Target, a bacterial oxidoreductase: MADQILKGEQVVADDWSFLGSEEPLPNTAQPLVFEYGRWLEQHDQCIDYPGPKGLALANTDSLSQLVPDLDLLQLICIDFPAPGDGRGYSLARILRERYDYRGELRAVGEVQLDQLYLLRRVGFNAFALPANQQVSDAAKYLKPFSASYQK

Starting binder, a 72-residue minibinder: QVETLLEAVRELIKIFESSDDDDHDEMYAAAFKLVRAVRRQLEESEDPEEIKQYEHIEDILYDLFDRLIDRN

This is the structural model for those sequences.
């Protein structure tokens, strides 16, 4: 996971830990992000985890099996293998509009500053930027370029 | 150029309006590429009239993007 996350207009520390597919569940209640495959295969163990639960989705994953669990998830991360991949946009919109997901929806992977406004429009409210991006300047990219460029 | 980008946007709008399919993944990707191109022109231009034209194109693209969203 990234050290810093753009959430709303603020840069915050990432409190979530990624649990690898073969890592044992810890005996703590720390916030954990599960892989979707593990979530489906070890469902009872995942939902019984006492801490905050997040889920990592690839942009090709089907949402149909996830719908009953959406209220359990405080975080959903959607991976972008390339900037502007349309499938990640579609997943986010479906989560927000069709399934009314109200938790944190985070764009991760190949996420660049010039995507942030469009990502926000489809329903993302958190962004994990690659290390080579200046997160401190990122909030201005949540607006149309014309508004953020002109001063 | 302004006219080249306008023509590309008009073509994308025609494709959207003629499509009955709710699968818009390729249109989201195309719209993003055009937004990126417009933003590059806005960064490079110092001509107030060009800037105004590119801002207008940007608005059109965001309206299209919202329409794509509403169809899902």

The site comprised helical target residues from Gly86 to Arg93 and from Asp114 to Val122, together with Phe145, Ser146 and nearby loops. The binder faced it with its second helix (including positions 25 to 43) and third helix (including 51 to 70). Below, residues numbered up to 72 are the binder's and higher numbers are the target's. All structures and changes in binding were predicted, and none was measured. The starting binder was the initial running best.

The first design placed glutamine at Arg39, leucine at Phe65 and glutamate at Asp66. Arg39 had grazed the region around Phe145, Phe65 had packed against Tyr89, Leu118, Arg121 and Val122, and Asp66 had formed a salt bridge with Arg121. Predicted binding was much weaker. No reliable pose emerged, leaving the cause open.

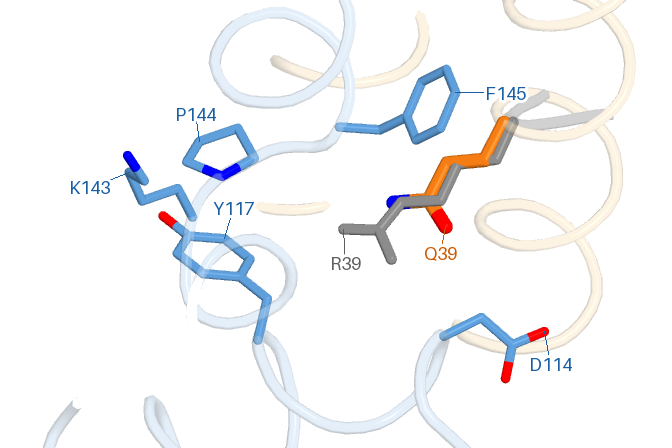
Glutamine in place of Arg39, overlaid on the earlier pose near Asp114, Tyr117 and Phe145, with the old side chain gray, the new orange and the target blue. Each close-up shows one of several predicted models, with close polar atoms joined by dashes; only those that persist from model to model count as bonds in the text.

Glutamine then replaced both Glu43, which lay against Phe145, and Phe65, while serine replaced Asn72, a terminal loop residue skimming Arg93. The combination was predicted to be severely damaging. The binder could not be placed with confidence; a polar amide at 65 plausibly suited the greasy Leu118 and Val122 poorly.

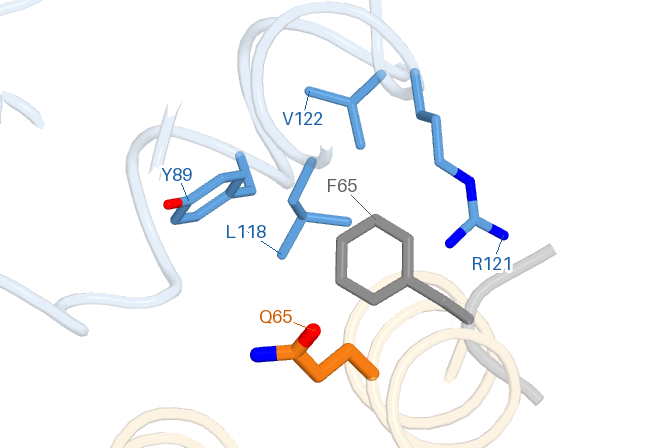
Glutamine in place of Phe65, with Tyr89, Leu118, Arg121 and Val122.

The next design had isoleucine in place of Leu42, tyrosine in place of Glu58 and leucine in place of Phe65. Leu42 had touched Phe145, and Glu58 had hydrogen-bonded to its backbone. These mutations were expected to reduce affinity. Ile42 and Tyr58 met Phe145, but Leu65 reached only Leu118, and the binder shifted, drawing Asp25 away from Ser90 and near the like-charged Asp85. Either effect could have contributed.

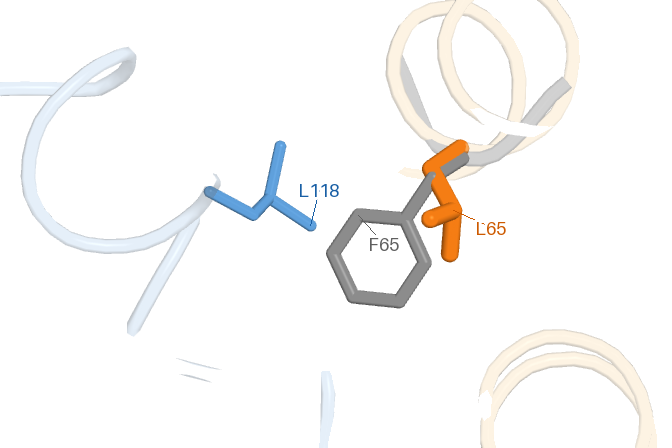
Leucine in place of Phe65 beside Leu118, with the old binder overlaid on the new pose.

Leucine in place of Arg36, the salt-bridge partner of Asp114, was combined with asparagine at Glu43 and isoleucine at Phe65. Predicted binding weakened sharply, and no dependable pose was found. Losing a charge pair and an aromatic ring together may have been too costly.

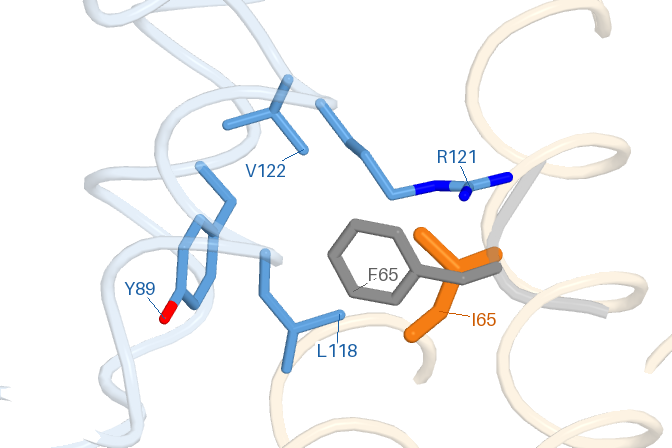
Isoleucine in place of Phe65, with Tyr89, Leu118, Arg121 and Val122.

Phenylalanine was substituted for Tyr28, tyrosine for Leu42 and glutamine for Glu55. The old residues had rested on Tyr89 and Ser90, on Phe145 and on Ser146, respectively. The set was predicted to be advantageous and became the running best. In a shifted pose, Phe28 covered Gly84, Asp85, Gly86 and Tyr89, Tyr42 extended to Ser146 and Lys151, and Gln55 stayed on Ser146. Glycines leave backbone exposed, which may have favored a flat, nonpolar ring.

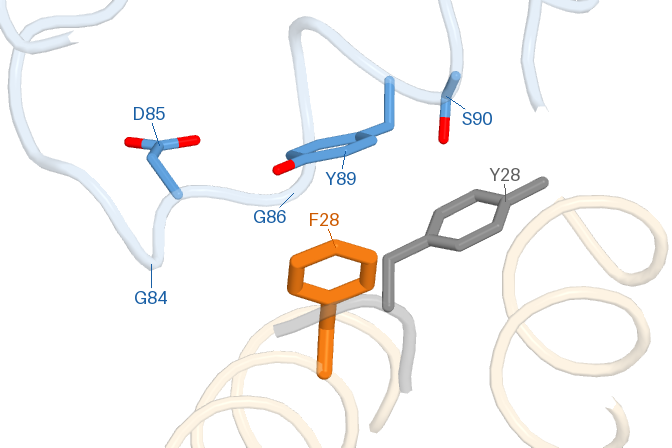
Phenylalanine in place of Tyr28, with Gly84, Asp85, Gly86, Tyr89 and Ser90.

Alanine replaced both Val35, which only brushed Phe145, and Tyr42, which spanned Phe145, Ser146 and Lys151. The pair was predicted to be tolerated, with little change, and was not kept. Ala35 made no lasting contact and Ala42 touched only Phe145. Tyr42's wider reach thus seemed dispensable, or was offset by new contacts such as Phe28 with Leu118.

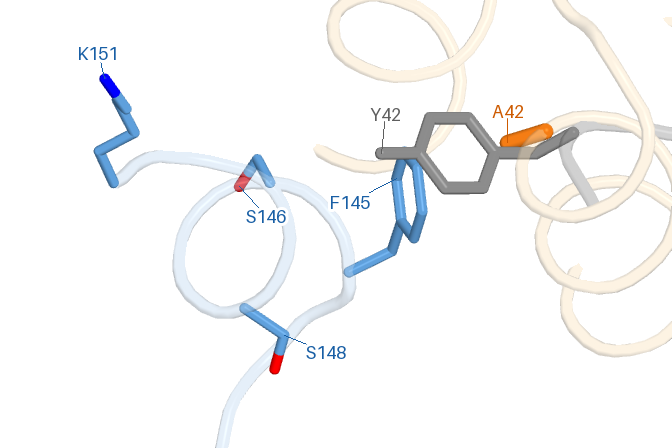
Alanine in place of Tyr42, with Phe145, Ser146, Ser148 and Lys151.

Isoleucine in place of Phe28, the ring over Gly84 to Gly86 and Tyr89, accompanied glutamate in place of Ile51, which lay against Lys151. Predicted binding was weaker. Although Glu51 formed a salt bridge with Lys151, Ile28 retained only Gly86, suggesting that a branched side chain could not cover this shallow surface.

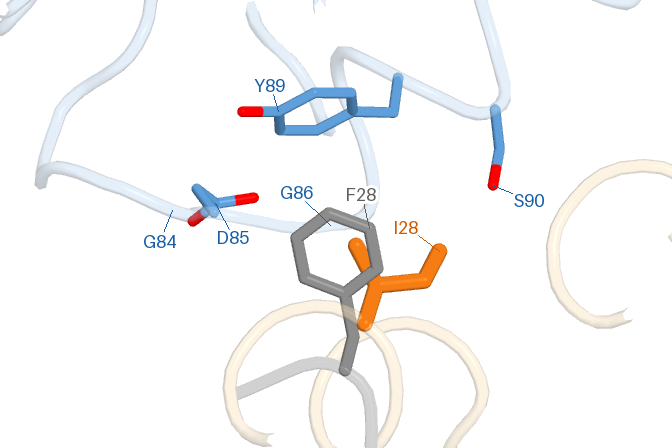
Isoleucine in place of Phe28, with Gly84, Asp85, Gly86, Tyr89 and Ser90.

Another design put arginine at Tyr42 and serine at Gln55, both of which had touched Ser146. It was expected to reduce affinity. The new residues each contacted only Phe145. Since alanine at 42 had been tolerated with similarly few contacts, a positive charge near Lys151 or the shortening at 55 was a likelier cause than the missing ring.

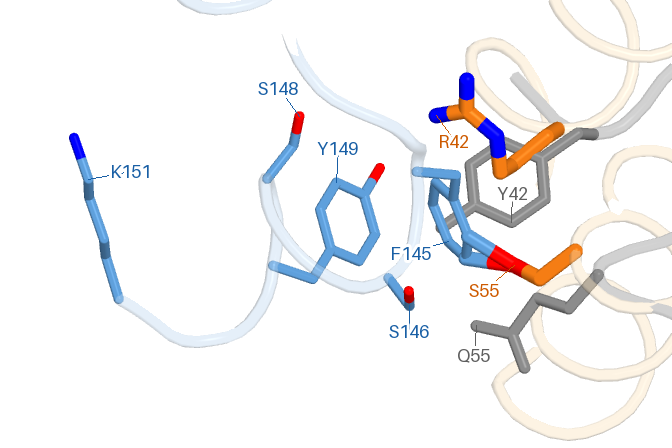
Arginine in place of Tyr42 and serine in place of Gln55, with Phe145, Ser146 and Lys151.

Tyrosine in place of Val35, at the fringe of Phe145, was paired with leucine in place of Arg39, then packed on Tyr141 and Phe145. Predicted binding was much stronger, and both mutations entered the running best. Tyr35 bridged Leu118 and Phe145, while Leu39 stayed on Phe145. The ring probably filled hydrophobic space beyond valine's reach, although the two mutations were not separated.

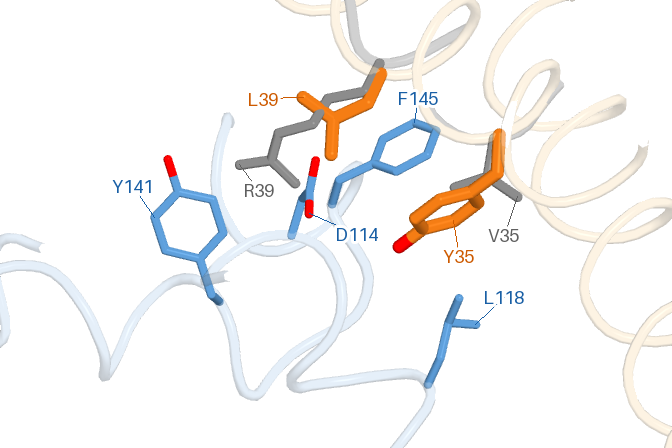
Tyrosine in place of Val35 and leucine in place of Arg39, with Asp114, Leu118, Tyr141 and Phe145.

Leucine, tyrosine and histidine next replaced Phe32, Phe65 and Ile69. Phe32 had sat among Pro83, Gly84, Gln115 and Leu118, Phe65 on Leu118, and Ile69 against Tyr89, Ser90, Arg93 and Val122. A large reduction in affinity was expected. The pose became uncertain, perhaps because so much of the hydrophobic face had changed at once.

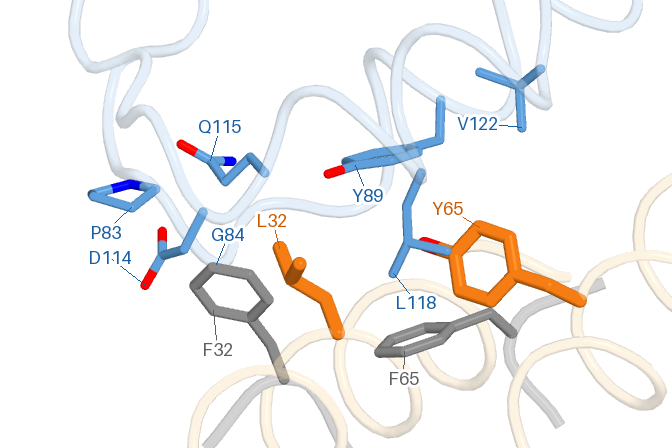
Leucine in place of Phe32 and tyrosine in place of Phe65, with Pro83, Tyr89, Gln115, Leu118 and Val122.

Aspartate was introduced at Tyr35, between Leu118 and Phe145, and serine at Glu43, which now hydrogen-bonded to Tyr149 and Lys151. This was predicted to be highly damaging. Neither new residue held a steady contact. A short carboxylate was probably a poor substitute for a ring on nonpolar surface near the acidic Asp114.

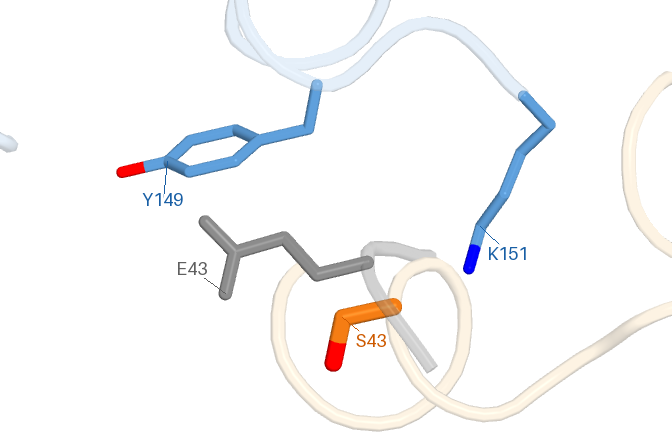
Serine in place of Glu43, with Tyr149 and Lys151.

The following design carried phenylalanine in place of Glu43, tyrosine in place of Asp66 and serine in place of Ile69. Asp66 had paired with both Arg93 and Arg121, beside Ile69's contact with Tyr89 and Val122. Predicted binding fell steeply. Phe43 moved onto Lys140, Tyr141 and Pro144, and Tyr66 and Ser69 hydrogen-bonded to Arg93. These gains apparently could not replace the salt bridges and nonpolar packing.

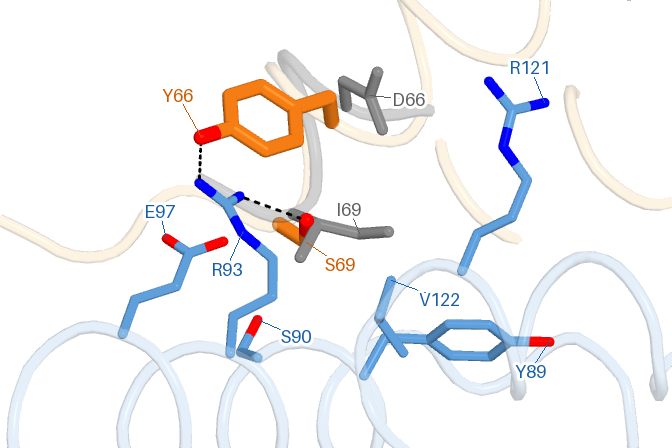
Tyrosine in place of Asp66 and serine in place of Ile69, with Tyr89, Arg93, Arg121 and Val122.

Tyrosine replaced both Phe32 and Phe65, the rings flanking Leu118. The added hydroxyls were expected to reduce affinity. Tyr32 hydrogen-bonded to Asp114 but left Leu118, while Tyr65 remained there. Burying a hydroxyl without a partner is costly, which may have counted against Tyr65.

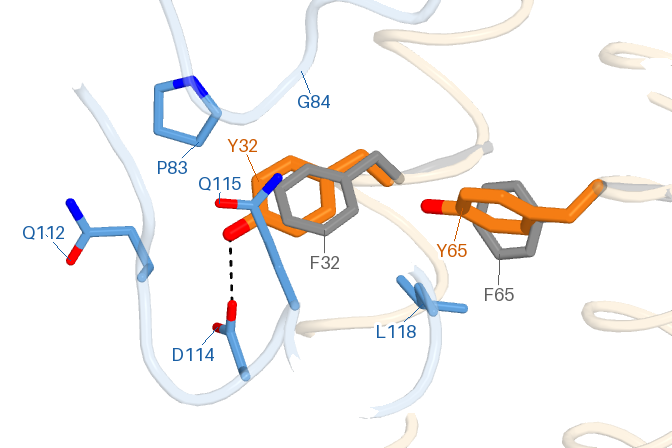
Tyrosines in place of Phe32 and Phe65, with Pro83, Asp114, Gln115 and Leu118.

Histidine at Tyr42 and leucine at Ile69 were combined with tryptophan in place of Tyr62, which had packed on Tyr117, Leu118, Arg121 and Pro144. Tyr42 had stretched from Phe145 to Lys151, and Ile69 from Tyr89 to Val122. The design was predicted to be damaging. His42 kept only Phe145, Trp62 lost Leu118, and Leu69 lost Arg93 and Val122, hinting that shape mattered as well as hydrophobicity.

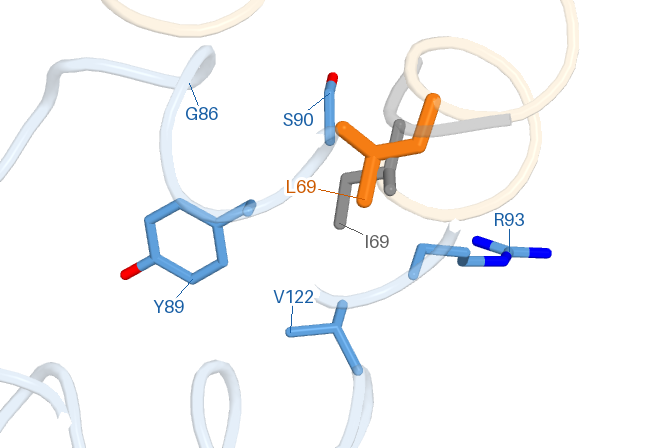
Leucine in place of Ile69, with Tyr89, Ser90, Arg93 and Val122.

Glutamate replaced Ala29, at the edge of Gly84; methionine replaced Leu39, on Phe145; and glutamine replaced Glu58, hydrogen-bonded to Phe145 and Ser146. Predicted binding was essentially unchanged, and the running best stood. Glu29 stayed peripheral, Met39 also reached Asp114, and Gln58 preserved the hydrogen bonds, so the charge at 58 appeared unnecessary.

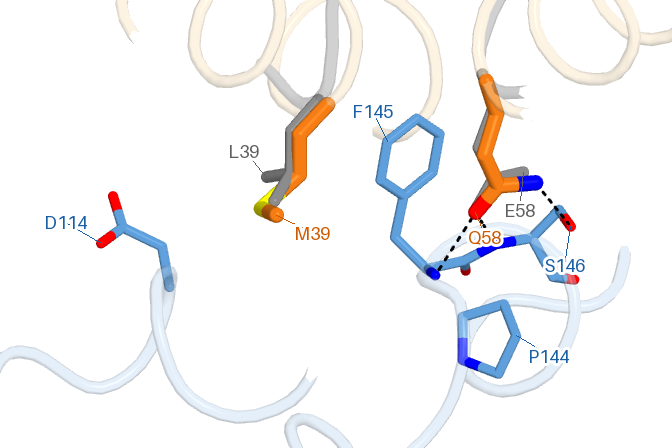
Methionine in place of Leu39 and glutamine in place of Glu58, with Asp114, Phe145 and Ser146.

Leucine in place of Tyr35 came with phenylalanine in place of both Leu39 and Asn72. Tyr35 and Leu39 had shared Phe145, and Asn72 had grazed Ser90. Affinity was expected to be greatly reduced. Yet Leu35 still touched Leu118 and Phe145, Phe39 added Tyr149, and Phe72 lay on Ser90, Arg93 and Ile94. Ile69 lost a backbone hydrogen bond to Ser90, but the contacts did not explain so large a decline.

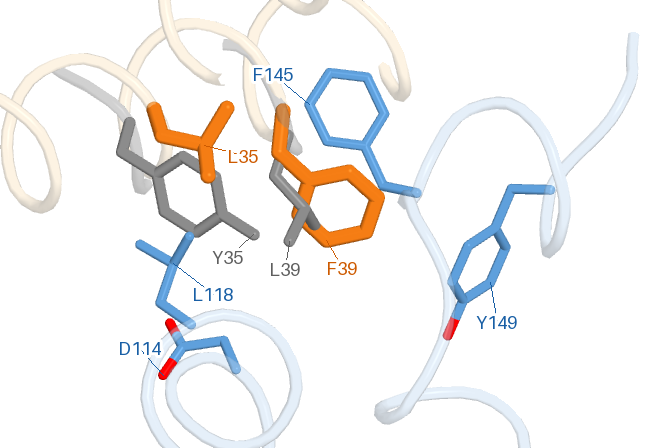
Leucine in place of Tyr35 and phenylalanine in place of Leu39, with Leu118, Phe145 and Tyr149.

Tyrosine in place of Phe32, beside Pro83 and Leu118, was next paired with leucine in place of Glu58, the hydrogen-bond partner of Phe145 and Ser146. The mutations were predicted to be roughly neutral and were not retained. Tyr32 again bonded to Asp114, and Leu58 scarcely reached the target, while Asp59 picked up Ser146. This pointed to Tyr65 as the likelier liability in the double-tyrosine design, without proving it.

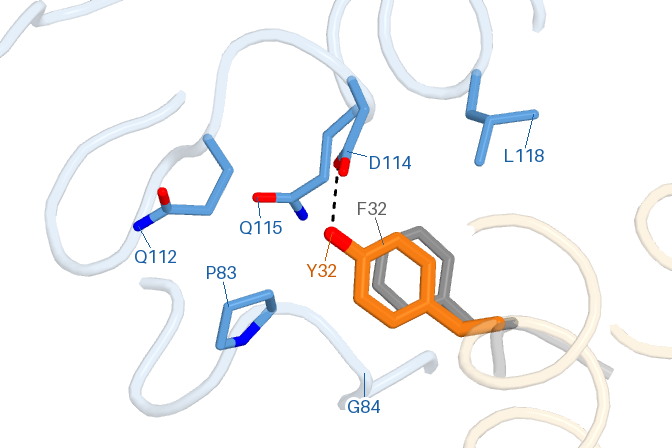
Tyrosine in place of Phe32, with Pro83, Asp114, Gln115 and Leu118.

Lysine was placed at Leu39, phenylalanine at Glu58 and tyrosine at Asn72. The first two old residues had contacted Phe145, whereas Asn72 had only skirted Ser90. This design was expected to enhance affinity and became the running best. Lys39 lay against Asp114 and Phe145, Phe58 packed on Phe145, Tyr72 covered Gly86, Arg87 and Ser90, and Tyr35 gained a hydrogen bond to the Asp114 backbone. Broader aromatic packing and a positive charge near Asp114 may both have helped.

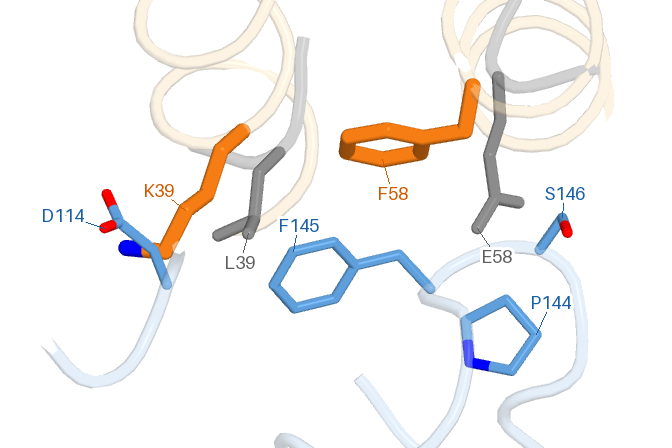
Lysine in place of Leu39 and phenylalanine in place of Glu58, with Asp114, Pro144, Phe145 and Ser146.

That design was the best overall, with a confidently modelled interface and much stronger predicted binding than the start. It had acquired Phe28, Tyr35, Lys39, Tyr42, Gln55, Phe58 and Tyr72.

Its sequence: QVETLLEAVRELIKIFESSDDDDHDEMFAAAFKLYRAVKRQYEESEDPEEIKQYQHIFDILYDLFDRLIDRY

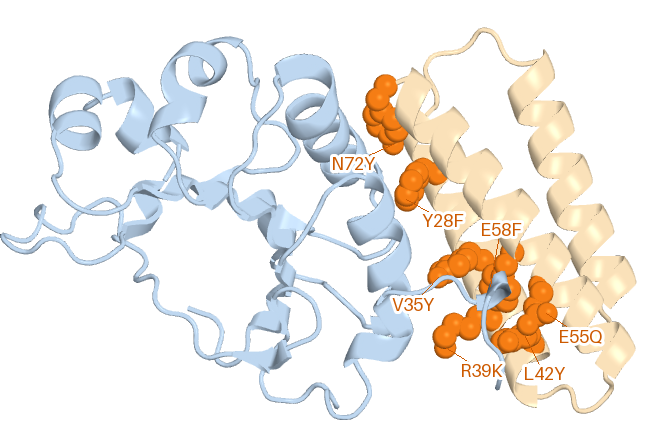
The final complex, with the target pale blue, the binder pale orange and side chains differing from the start as orange spheres.

The predictions favored an aromatic face around the target's Leu118 and Phe145, with tyrosine at binder positions 35 and 62, phenylalanine at 65, and phenylalanine or perhaps tyrosine at 32. They also favored a flat ring at 28 over the glycine-rich stretch and isoleucine at 69 against Tyr89 and Val122. At the edges, the best design retained complementary charges, Arg36 for Asp114 and Asp66 for Arg93 and Arg121. Positions 39, 42 and 58 accepted more varied side chains, and tyrosine at 72 extended the interface.

Predicted binding was weaker in every design that replaced Phe65 or Ile69, and in those with aspartate or leucine at 35, isoleucine at 28, arginine at 42 or tryptophan at 62. Because mutations always came in groups, these remained inferences about individual positions. Overall, the predictions favored well-fitted nonpolar packing and disfavored trading it for an extra hydrogen bond or salt bridge.